# Designing a minibinder against a core-binding domain

The target is a core-binding (CB) domain-containing protein from Actinomycetes, and the sequence used here may be a single domain of it.

Target: MVGDEYYPDHLLPVIREQEVRYRRFAELREQVLLEYGYNTARAYWGDLEDVFRWAVERDKDVLALTEKDVKQYIALLRRRKYSHNTIRRHVTTLRKLYDELISRGHRNDNPAKRVIVTSVATKPNAV

The binder is a helical miniprotein of 91 residues.

Starting design: NERELKRGFKRAGERFEAVRKRMRRWAAAGDTAEELEEDEEELAKIEDRLAELLVAATIAGDKELKKELRKLLDEVDDAQEEVEERHHHHQ

Co-folded model of the target and the binder:
Amino acid sequence: MVGDEYYPDHLLPVIREQEVRYRRFAELREQVLLEYGYNTARAYWGDLEDVFRWAVERDKDVLALTEKDVKQYIALLRRRKYSHNTIRRHVTTLRKLYDELISRGHRNDNPAKRVIVTSVATKPNAV
Amino acid sequence: NERELKRGFKRAGERFEAVRKRMRRWAAAGDTAEELEEDEEELAKIEDRLAELLVAATIAGDKELKKELRKLLDEVDDAQEEVEERHHHHQ
């Protein structure tokens, strides 16, 4: 299947067992991507697949991440030396995903809304 | 299999405790950039191993081990944040 090419072999049994979770994610992914032109949609598609894979690897539902979870994911991207612009794109994509969930009434908060990407690894906002 | 999963969890925990002990010793003596990089590399390896174990525990349906693995991963993440803060101090 097409999904098999995009995920490591060791994750496929978990993704297949959690088919409802995958289908919900895939539907929301397509809705988010409708707002963008082809090249931007390709990049954001990759961003969404990366966070979905990370969530599966950590036994998390990507649609139910907390702000702490999002910060953990962003910190991982920084440790893997992703560029500042790439990390900012990931945060933007996550904000759009959760805005779509809010618009559908599936949650009432956006866990990526307050996450700020600077030139330095994420720190809590000053009070 | 379940026995191998529990052994892997025990070994990953011991490996993490060794890094935490080293981090405390190096912090007391003043971290070098090389020491922080070594800690970062080791923590990343432990993180990767724990994620592999968590996937395997999920497939096995071992709810208790999954909970323990998630907890340890959170502890590893906290340690990784600590290393990153110390690295920032060396700019």

The site on the target is mostly helical. It takes in a stretch from H10 to R21, the trio E57, R58 and D59, and a basic face running from K68 to R79. Nobody has measured binding here: every structure and outcome comes from a model's prediction. Each variant is made from the running best and judged against it.

## Where helices 2 and 3 meet the target

The binder's T58, on helix 2, rests against the target's V14. Would T58V be a predicted gain or loss for binding? Neither one. V58 keeps that contact, while nearby the binder's V55 trades the target's H10 for V14, and its K66 and L73 reach the target's E17 and R58. Valine has nearly the shape of threonine, which suggests the hydroxyl matters little here. The starting design stays.

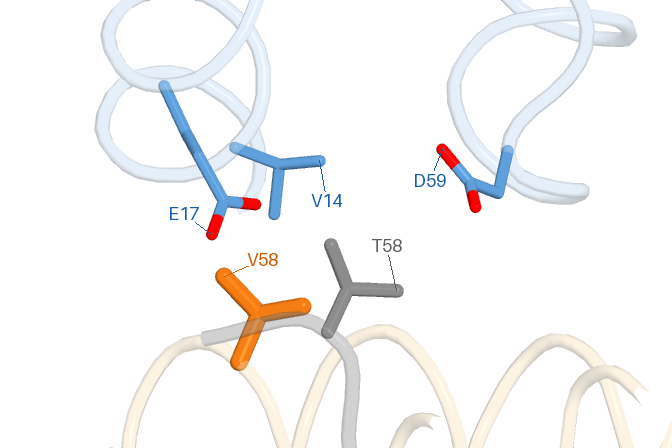
T58V near the target's V14, E17 and D59, with the old side chain in gray, the new one in orange and target residues in blue. In every panel, a dashed line is a polar contact in that particular model; the text goes by what most predictions agree on, which may be fewer bonds.

On helix 3, the binder's D77 lies against the target's Q72 and forms a salt bridge with R79. Is the D77F variant predicted to be a stronger binder than the running best? Yes, stronger. F77 gives up the salt bridge but stays on Q72, and the binder's E81 now pairs with the target's R78. A broad ring probably covers this surface better than a short acid, while another acid attends to the arginines. D77F is carried forward.

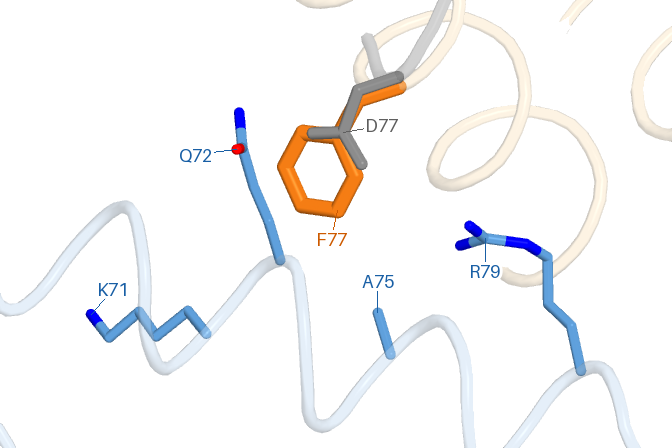
D77F with the target's K71, Q72, A75 and R79.

The binder's V55 touches the target's H10, L11 and E57. If V55M went in, would the modelled complex be more or less stable? More stable. M55 keeps H10 and E57 and exchanges L11 for V14. Methionine is long, flexible and nonpolar, so it may settle into this partly hydrophobic patch better than stubby valine. V55M joins the running best.

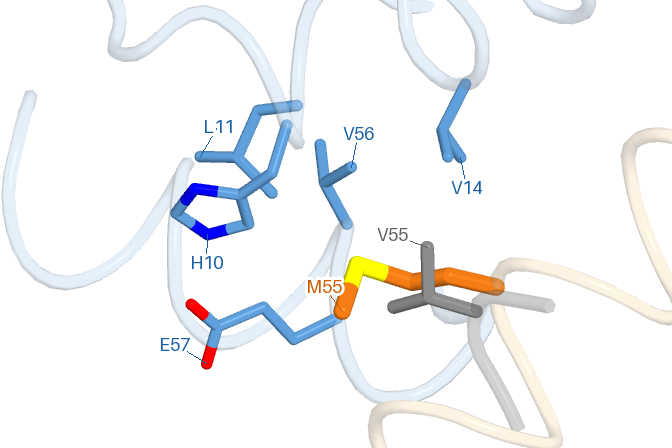
V55M among the target's H10, L11, V14, V56 and E57.

Next door, the binder's L54 leans on the target's R58 and D59. Suppose someone claims that L54E makes a better binder. Does the prediction agree? No, it predicts much worse binding, and the model cannot place the binder reliably. Glutamate might look like a partner for R58, but it likely replaces useful nonpolar packing with a negative charge beside D59.

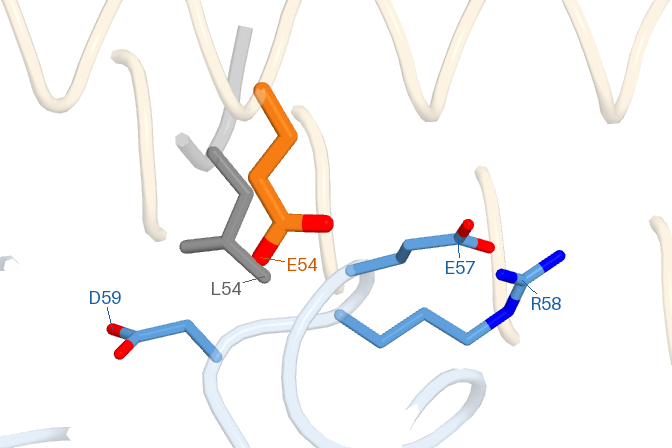
L54E beside the target's E57, R58 and D59.

Now take A51R, R70A, F77L and Q80F together. The binder's A51 grazes the target's E57 and R58, R70 pairs with D59, F77 covers Q72 and A75, and Q80 lies along R79 and hydrogen-bonds to it. Should this set be avoided? Yes, predicted binding drops sharply, and no dependable arrangement emerges. Removing a salt bridge, a ring and a hydrogen bond could each be costly, but we cannot single out one swap.

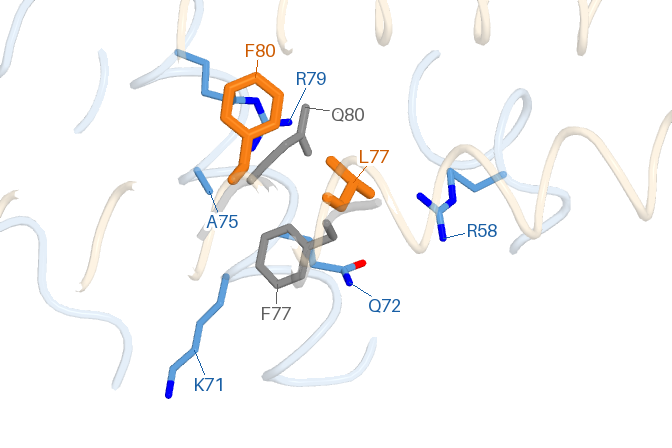
F77L and Q80F with the target's R58, K71, Q72, A75 and R79.

## Helix 3 along D59, Q72 and R79

F77Y adds a hydroxyl to the binder's ring over the target's Q72 and A75. Does it reduce the predicted affinity? No, it leaves it about as it is. Y77 keeps Q72 and touches K68 in place of A75. Either aromatic ring seems to serve, with no evident benefit from the hydroxyl, and F77 remains.

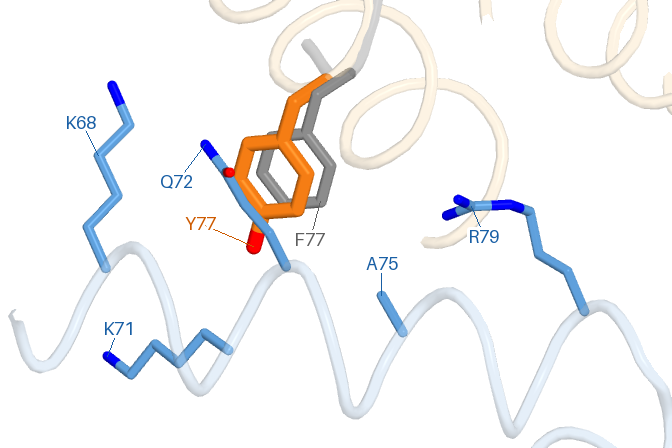
F77Y with the target's K68, K71, Q72, A75 and R79.

The binder's K66 forms a salt bridge with the target's D59. Would K66I be a gain or a loss in predicted binding? A large loss, with the binder's placement becoming uncertain. Isoleucine is shorter and uncharged, so it cannot pair with an aspartate. That ion pair probably helps hold the binder in position.

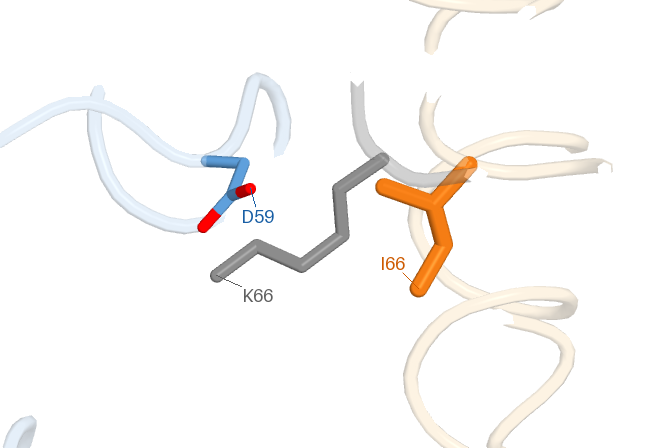
K66I and the target's D59.

The binder's Q80 runs alongside the target's R79 and makes a hydrogen bond to it. Is the Q80E variant expected to bind more strongly than the running best? No, more weakly. E80 does form a salt bridge with R79, but the packing goes, as does the hydrogen bond from the binder's D74 to the target's Q72. Perhaps one more acid on an already acidic helix adds too little to cover those losses.

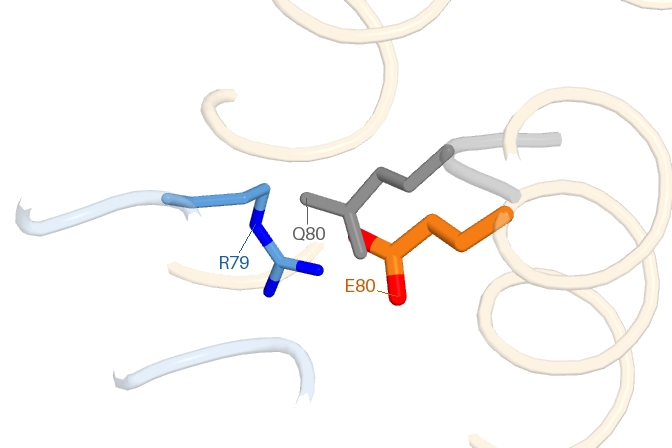
Q80E and the target's R79.

## The patch at H10, V14 and E57, and its surroundings

Consider E40T, M55N, D74Y and Q80D. The binder's E40 only brushes the target's R79 and K81, M55 sits on H10, V14 and E57, D74 hydrogen-bonds to Q72, and Q80 holds R79. Would the predicted complex be more or less stable with these swaps? Far less stable, and the model settles on no convincing position. Short, polar asparagine may be a poor substitute for methionine, although the changes on helix 3 could matter as much.

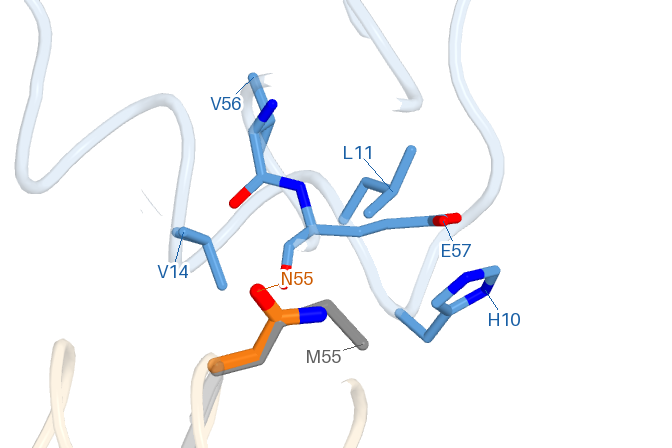
M55N, with the variant laid onto the earlier design's pose, among the target's H10, L11, V14, V56 and E57.

Another variant combines E47H, M55Q, L73M and Q80H. The binder's E47 pairs with the target's R58 and R79, and L73 just reaches R58, while M55 and Q80 sit as before. The claim is that this variant binds better. Agree or disagree? Disagree; it is predicted to bind far worse, with no trustworthy docking. Glutamine approaches methionine's length but has a polar tip, and histidine cannot replace an acid facing two arginines. Both are plausible causes, and neither is isolated.

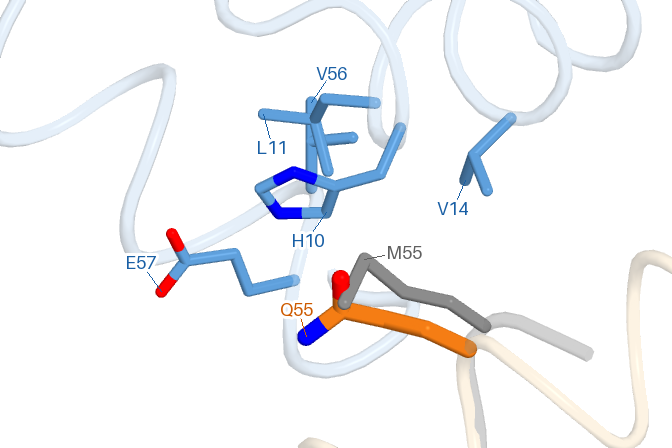
M55Q among the target's H10, L11, V14, V56 and E57.

What about adding acids through A33E, A51D, M55E and Q80E? The binder's A33 has no lasting target contact, A51 skims the target's E57 and R58, M55 fills the patch by V14, and Q80 meets R79. Should the combination be avoided? Yes, computed binding drops.

The binder shifts, and its D51 pairs with the target's R58 and R79, while its D48 also pairs with R79. However, E55 keeps only its packing on H10 and sits close to the like-charged E57, and neither E33 nor E80 holds a contact. The binder's E47 also loses its bridge to R58, L54 leaves D59, and I59 leaves P13. The new ion pairs apparently fail to repay the disruption.

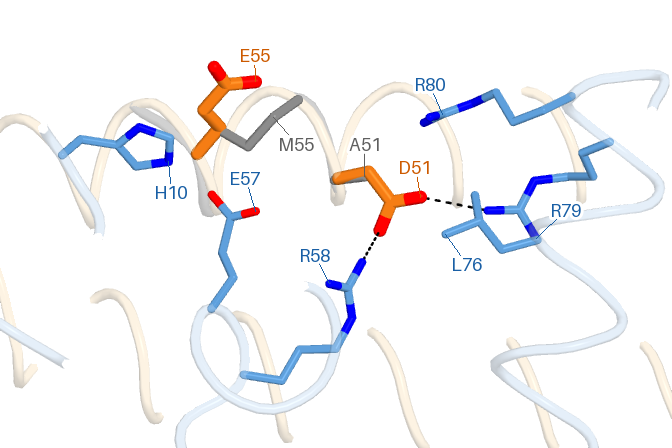
M55E and A51D, with the old binder laid onto the variant's pose, near the target's H10, E57, R58, L76, R79 and R80.

Take E47N, A51S, M55T and Q80W. These replace the binder's acid facing the target's R58 and R79, its alanine near E57, its methionine on H10 and V14, and its glutamine on R79. Do they reduce the predicted affinity? Yes, greatly, and the model has no firm answer for where the binder sits. Lost charge, a smaller polar residue at 55 and a bulky ring at 80 may all contribute. Every variant with a polar residue at 55 has fared worse, but always in company with other swaps.

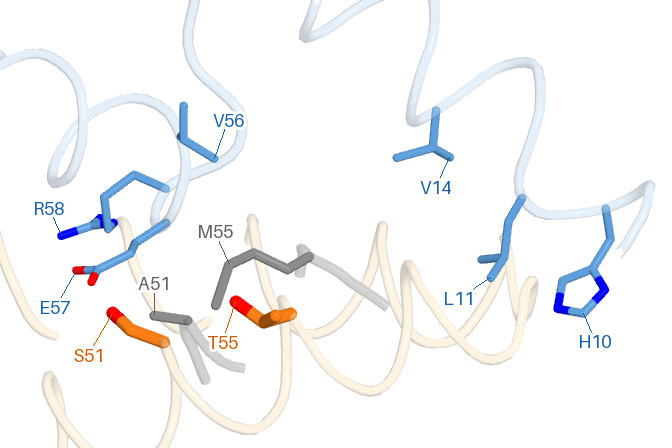
M55T and A51S with the target's H10, L11, V14, V56, E57 and R58.

## Around E57, R58 and D59

Now try A51L, D74N, F77M and E84S. The binder's A51 is barely in reach of the target's E57 and R58, D74 bonds to Q72, F77 lies over Q72 and A75, and E84 pairs with R78 and R79. Is this a predicted gain or loss? A loss.

The binder moves. L51 packs against the target's E57 and R58, N74 hydrogen-bonds to K60, and M77 touches W54, R58 and Q72. Meanwhile S84 holds nothing, and the binder's M55 comes away from H10, V14 and E57 altogether. Giving up that patch and the arginine pairings probably outweighs the new contacts.

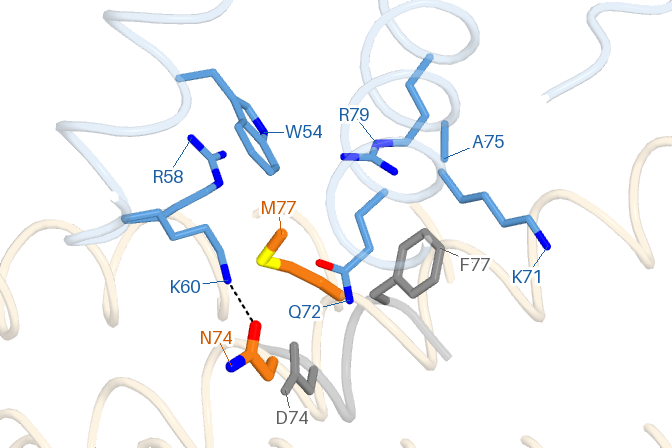
F77M and D74N with the target's W54, R58, K60, K71, Q72, A75 and R79.

The next variant carries A51I, T58V, K66R and D78E. The binder's A51 again only grazes the target, T58 now rests on the target's V14 and E17, K66 pairs with D59, and D78 has no stable partner. Is it predicted to be a stronger binder than the running best? Yes, stronger.

I51 packs against the target's E57, and V58 against E17, Q18 and D59. R66 keeps the salt bridge to D59, although it comes near the positive R21, and E78 remains unpartnered. The binder's D74 gains a bridge to K68 as its E47 loses one to R79. Fuller packing may help, but this variant cannot apportion credit, and T58V made little difference alone earlier. All four swaps are carried forward.

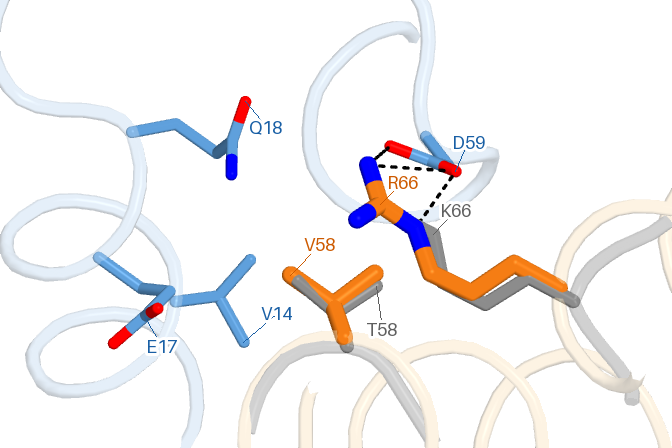
T58V and K66R with the target's V14, E17, Q18 and D59.

The binder's I51 now sits against the target's E57. With I51Y, would the modelled complex be more or less stable? Much less stable. Y51 packs on and hydrogen-bonds to the target's R58 instead, and the bridge between the binder's D74 and the target's K68 disappears. The ring may be too bulky for this spot, though the contacts alone do not account for so large a drop.

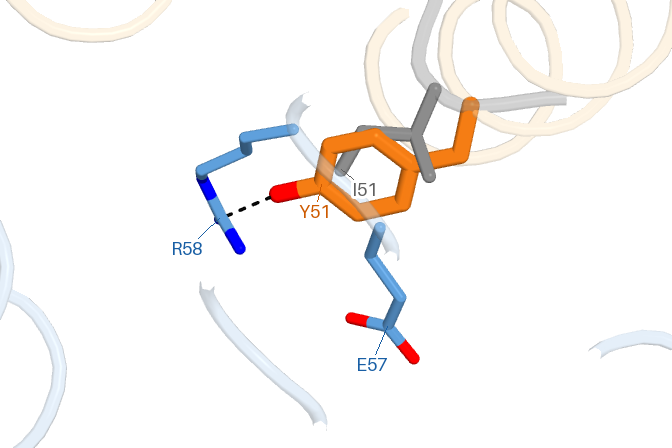
I51Y beside the target's E57 and R58.

The binder's R66 pairs with the target's D59 while lying close to R21, another positive charge. One could claim that going back with R66K gives a better binder. Agree or disagree? Disagree; it is predicted to bind worse. K66 keeps the salt bridge and is clear of R21, but the binder's R70 now approaches the target's like-charged K60. Arginine's broad, forked tip may hold D59 in a better geometry. This reversal suggests that K66R contributed to the earlier gain.

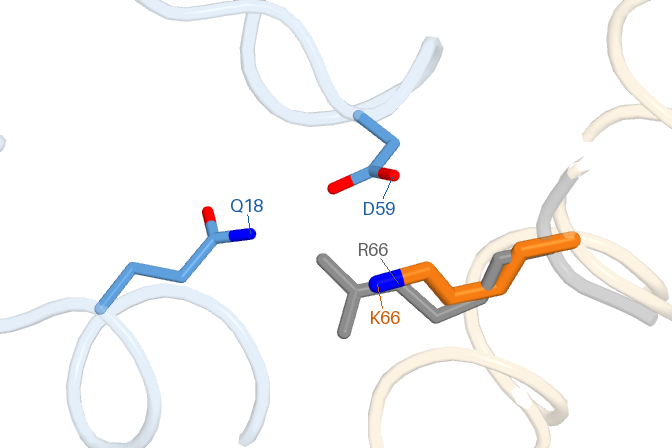
R66K with the target's Q18 and D59.

Should R66H, which replaces that same partner of the target's D59, be avoided? Yes, predicted binding falls steeply, and the binder has no reliable placement. Histidine is short and mostly uncharged at neutral pH. Taken with isoleucine and lysine, it suggests that this position needs both reach and positive charge. R66 stays.

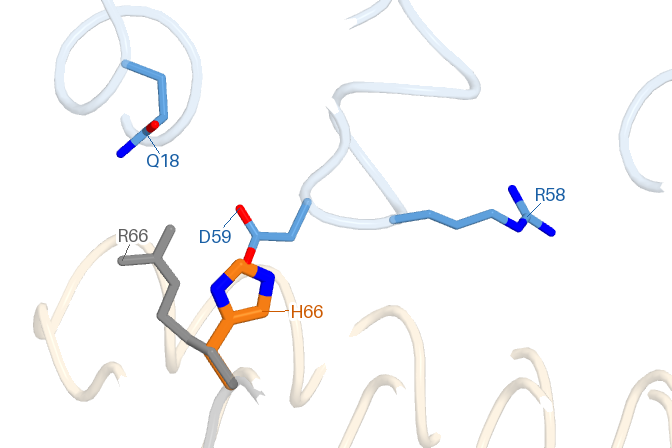
R66H, with the variant laid onto the earlier design's pose, near the target's Q18, R58 and D59.

## The tip of helix 3, and helix 1

The binder's H87, near the end of helix 3, makes no consistent contact with the target. Does H87R reduce the predicted affinity? No, it leaves it about the same. R87 finds no partner either, so the added charge presumably faces solvent. H87 is kept.

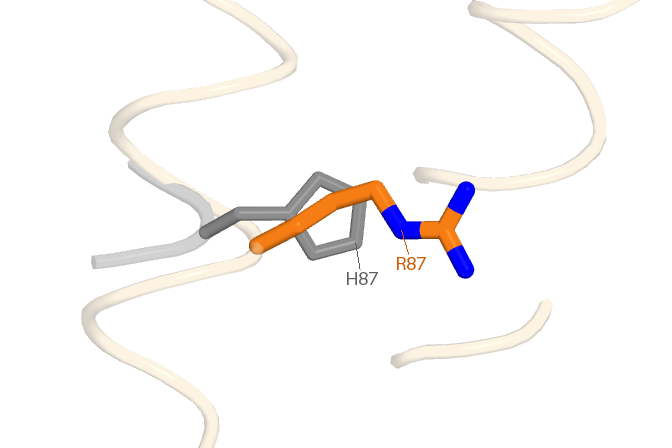
H87R, with no target residue close enough to be drawn.

On helix 1, the binder's R22 also has no regular target contact. Would R22K be a gain or a loss in predicted binding? Neither one. K22 likewise stays clear of the target, and exchanging one positive side chain for another probably changes little there. The running best stands.

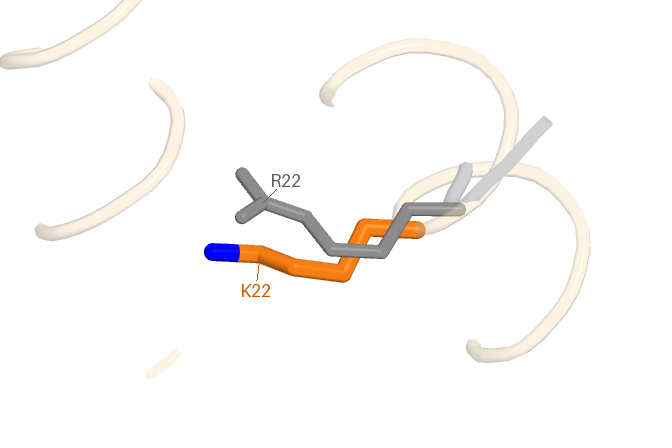
R22K, with no target residue near enough to be shown.

## What this target wants from a binder

The best design overall carries A51I, V55M, T58V, K66R, D77F and D78E. It is predicted to bind far better than the starting design, and the model is confident about its interface.

Final design: NERELKRGFKRAGERFEAVRKRMRRWAAAGDTAEELEEDEEELAKIEDRLIELLMAAVIAGDKELRKELRKLLDEVFEAQEEVEERHHHHQ

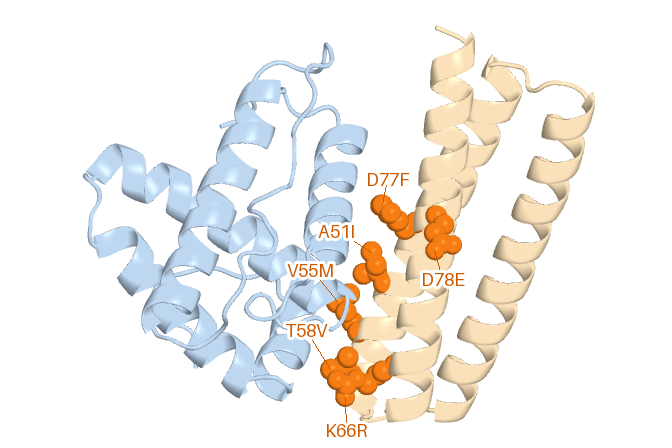
The whole final complex, with the target in pale blue, the binder in pale orange and the side chains that differ from the start as orange spheres.

On the binder's helix 2, the predictions favor a nonpolar strip: L54 against the target's R58 and D59, flexible M55 on H10, V14 and E57, and I59 on P13 and V14. The best design fills position 51 with isoleucine, while position 58 appears to accept threonine or valine.

On helix 3, they favor a long positive side chain at 66, preferably arginine, which shares the target's D59 with the binder's R70. They also favor an aromatic ring at 77 over the target's Q72, and neutral glutamine at 80 along R79. Binder acids complete the modelled interface, with E47 facing the target's R58, D74 facing K68 and Q72, and E81 and E84 facing R78 and R79, although none of these acids was swapped alone.

The predictions argue against an acid at 54 or 80, tyrosine at 51, and a short or uncharged residue at 66. Polar residues at 55 are also suspect, though that evidence comes only from combined swaps. Above all, a new salt bridge does not appear to be worth having when it costs the packing that seats the binder.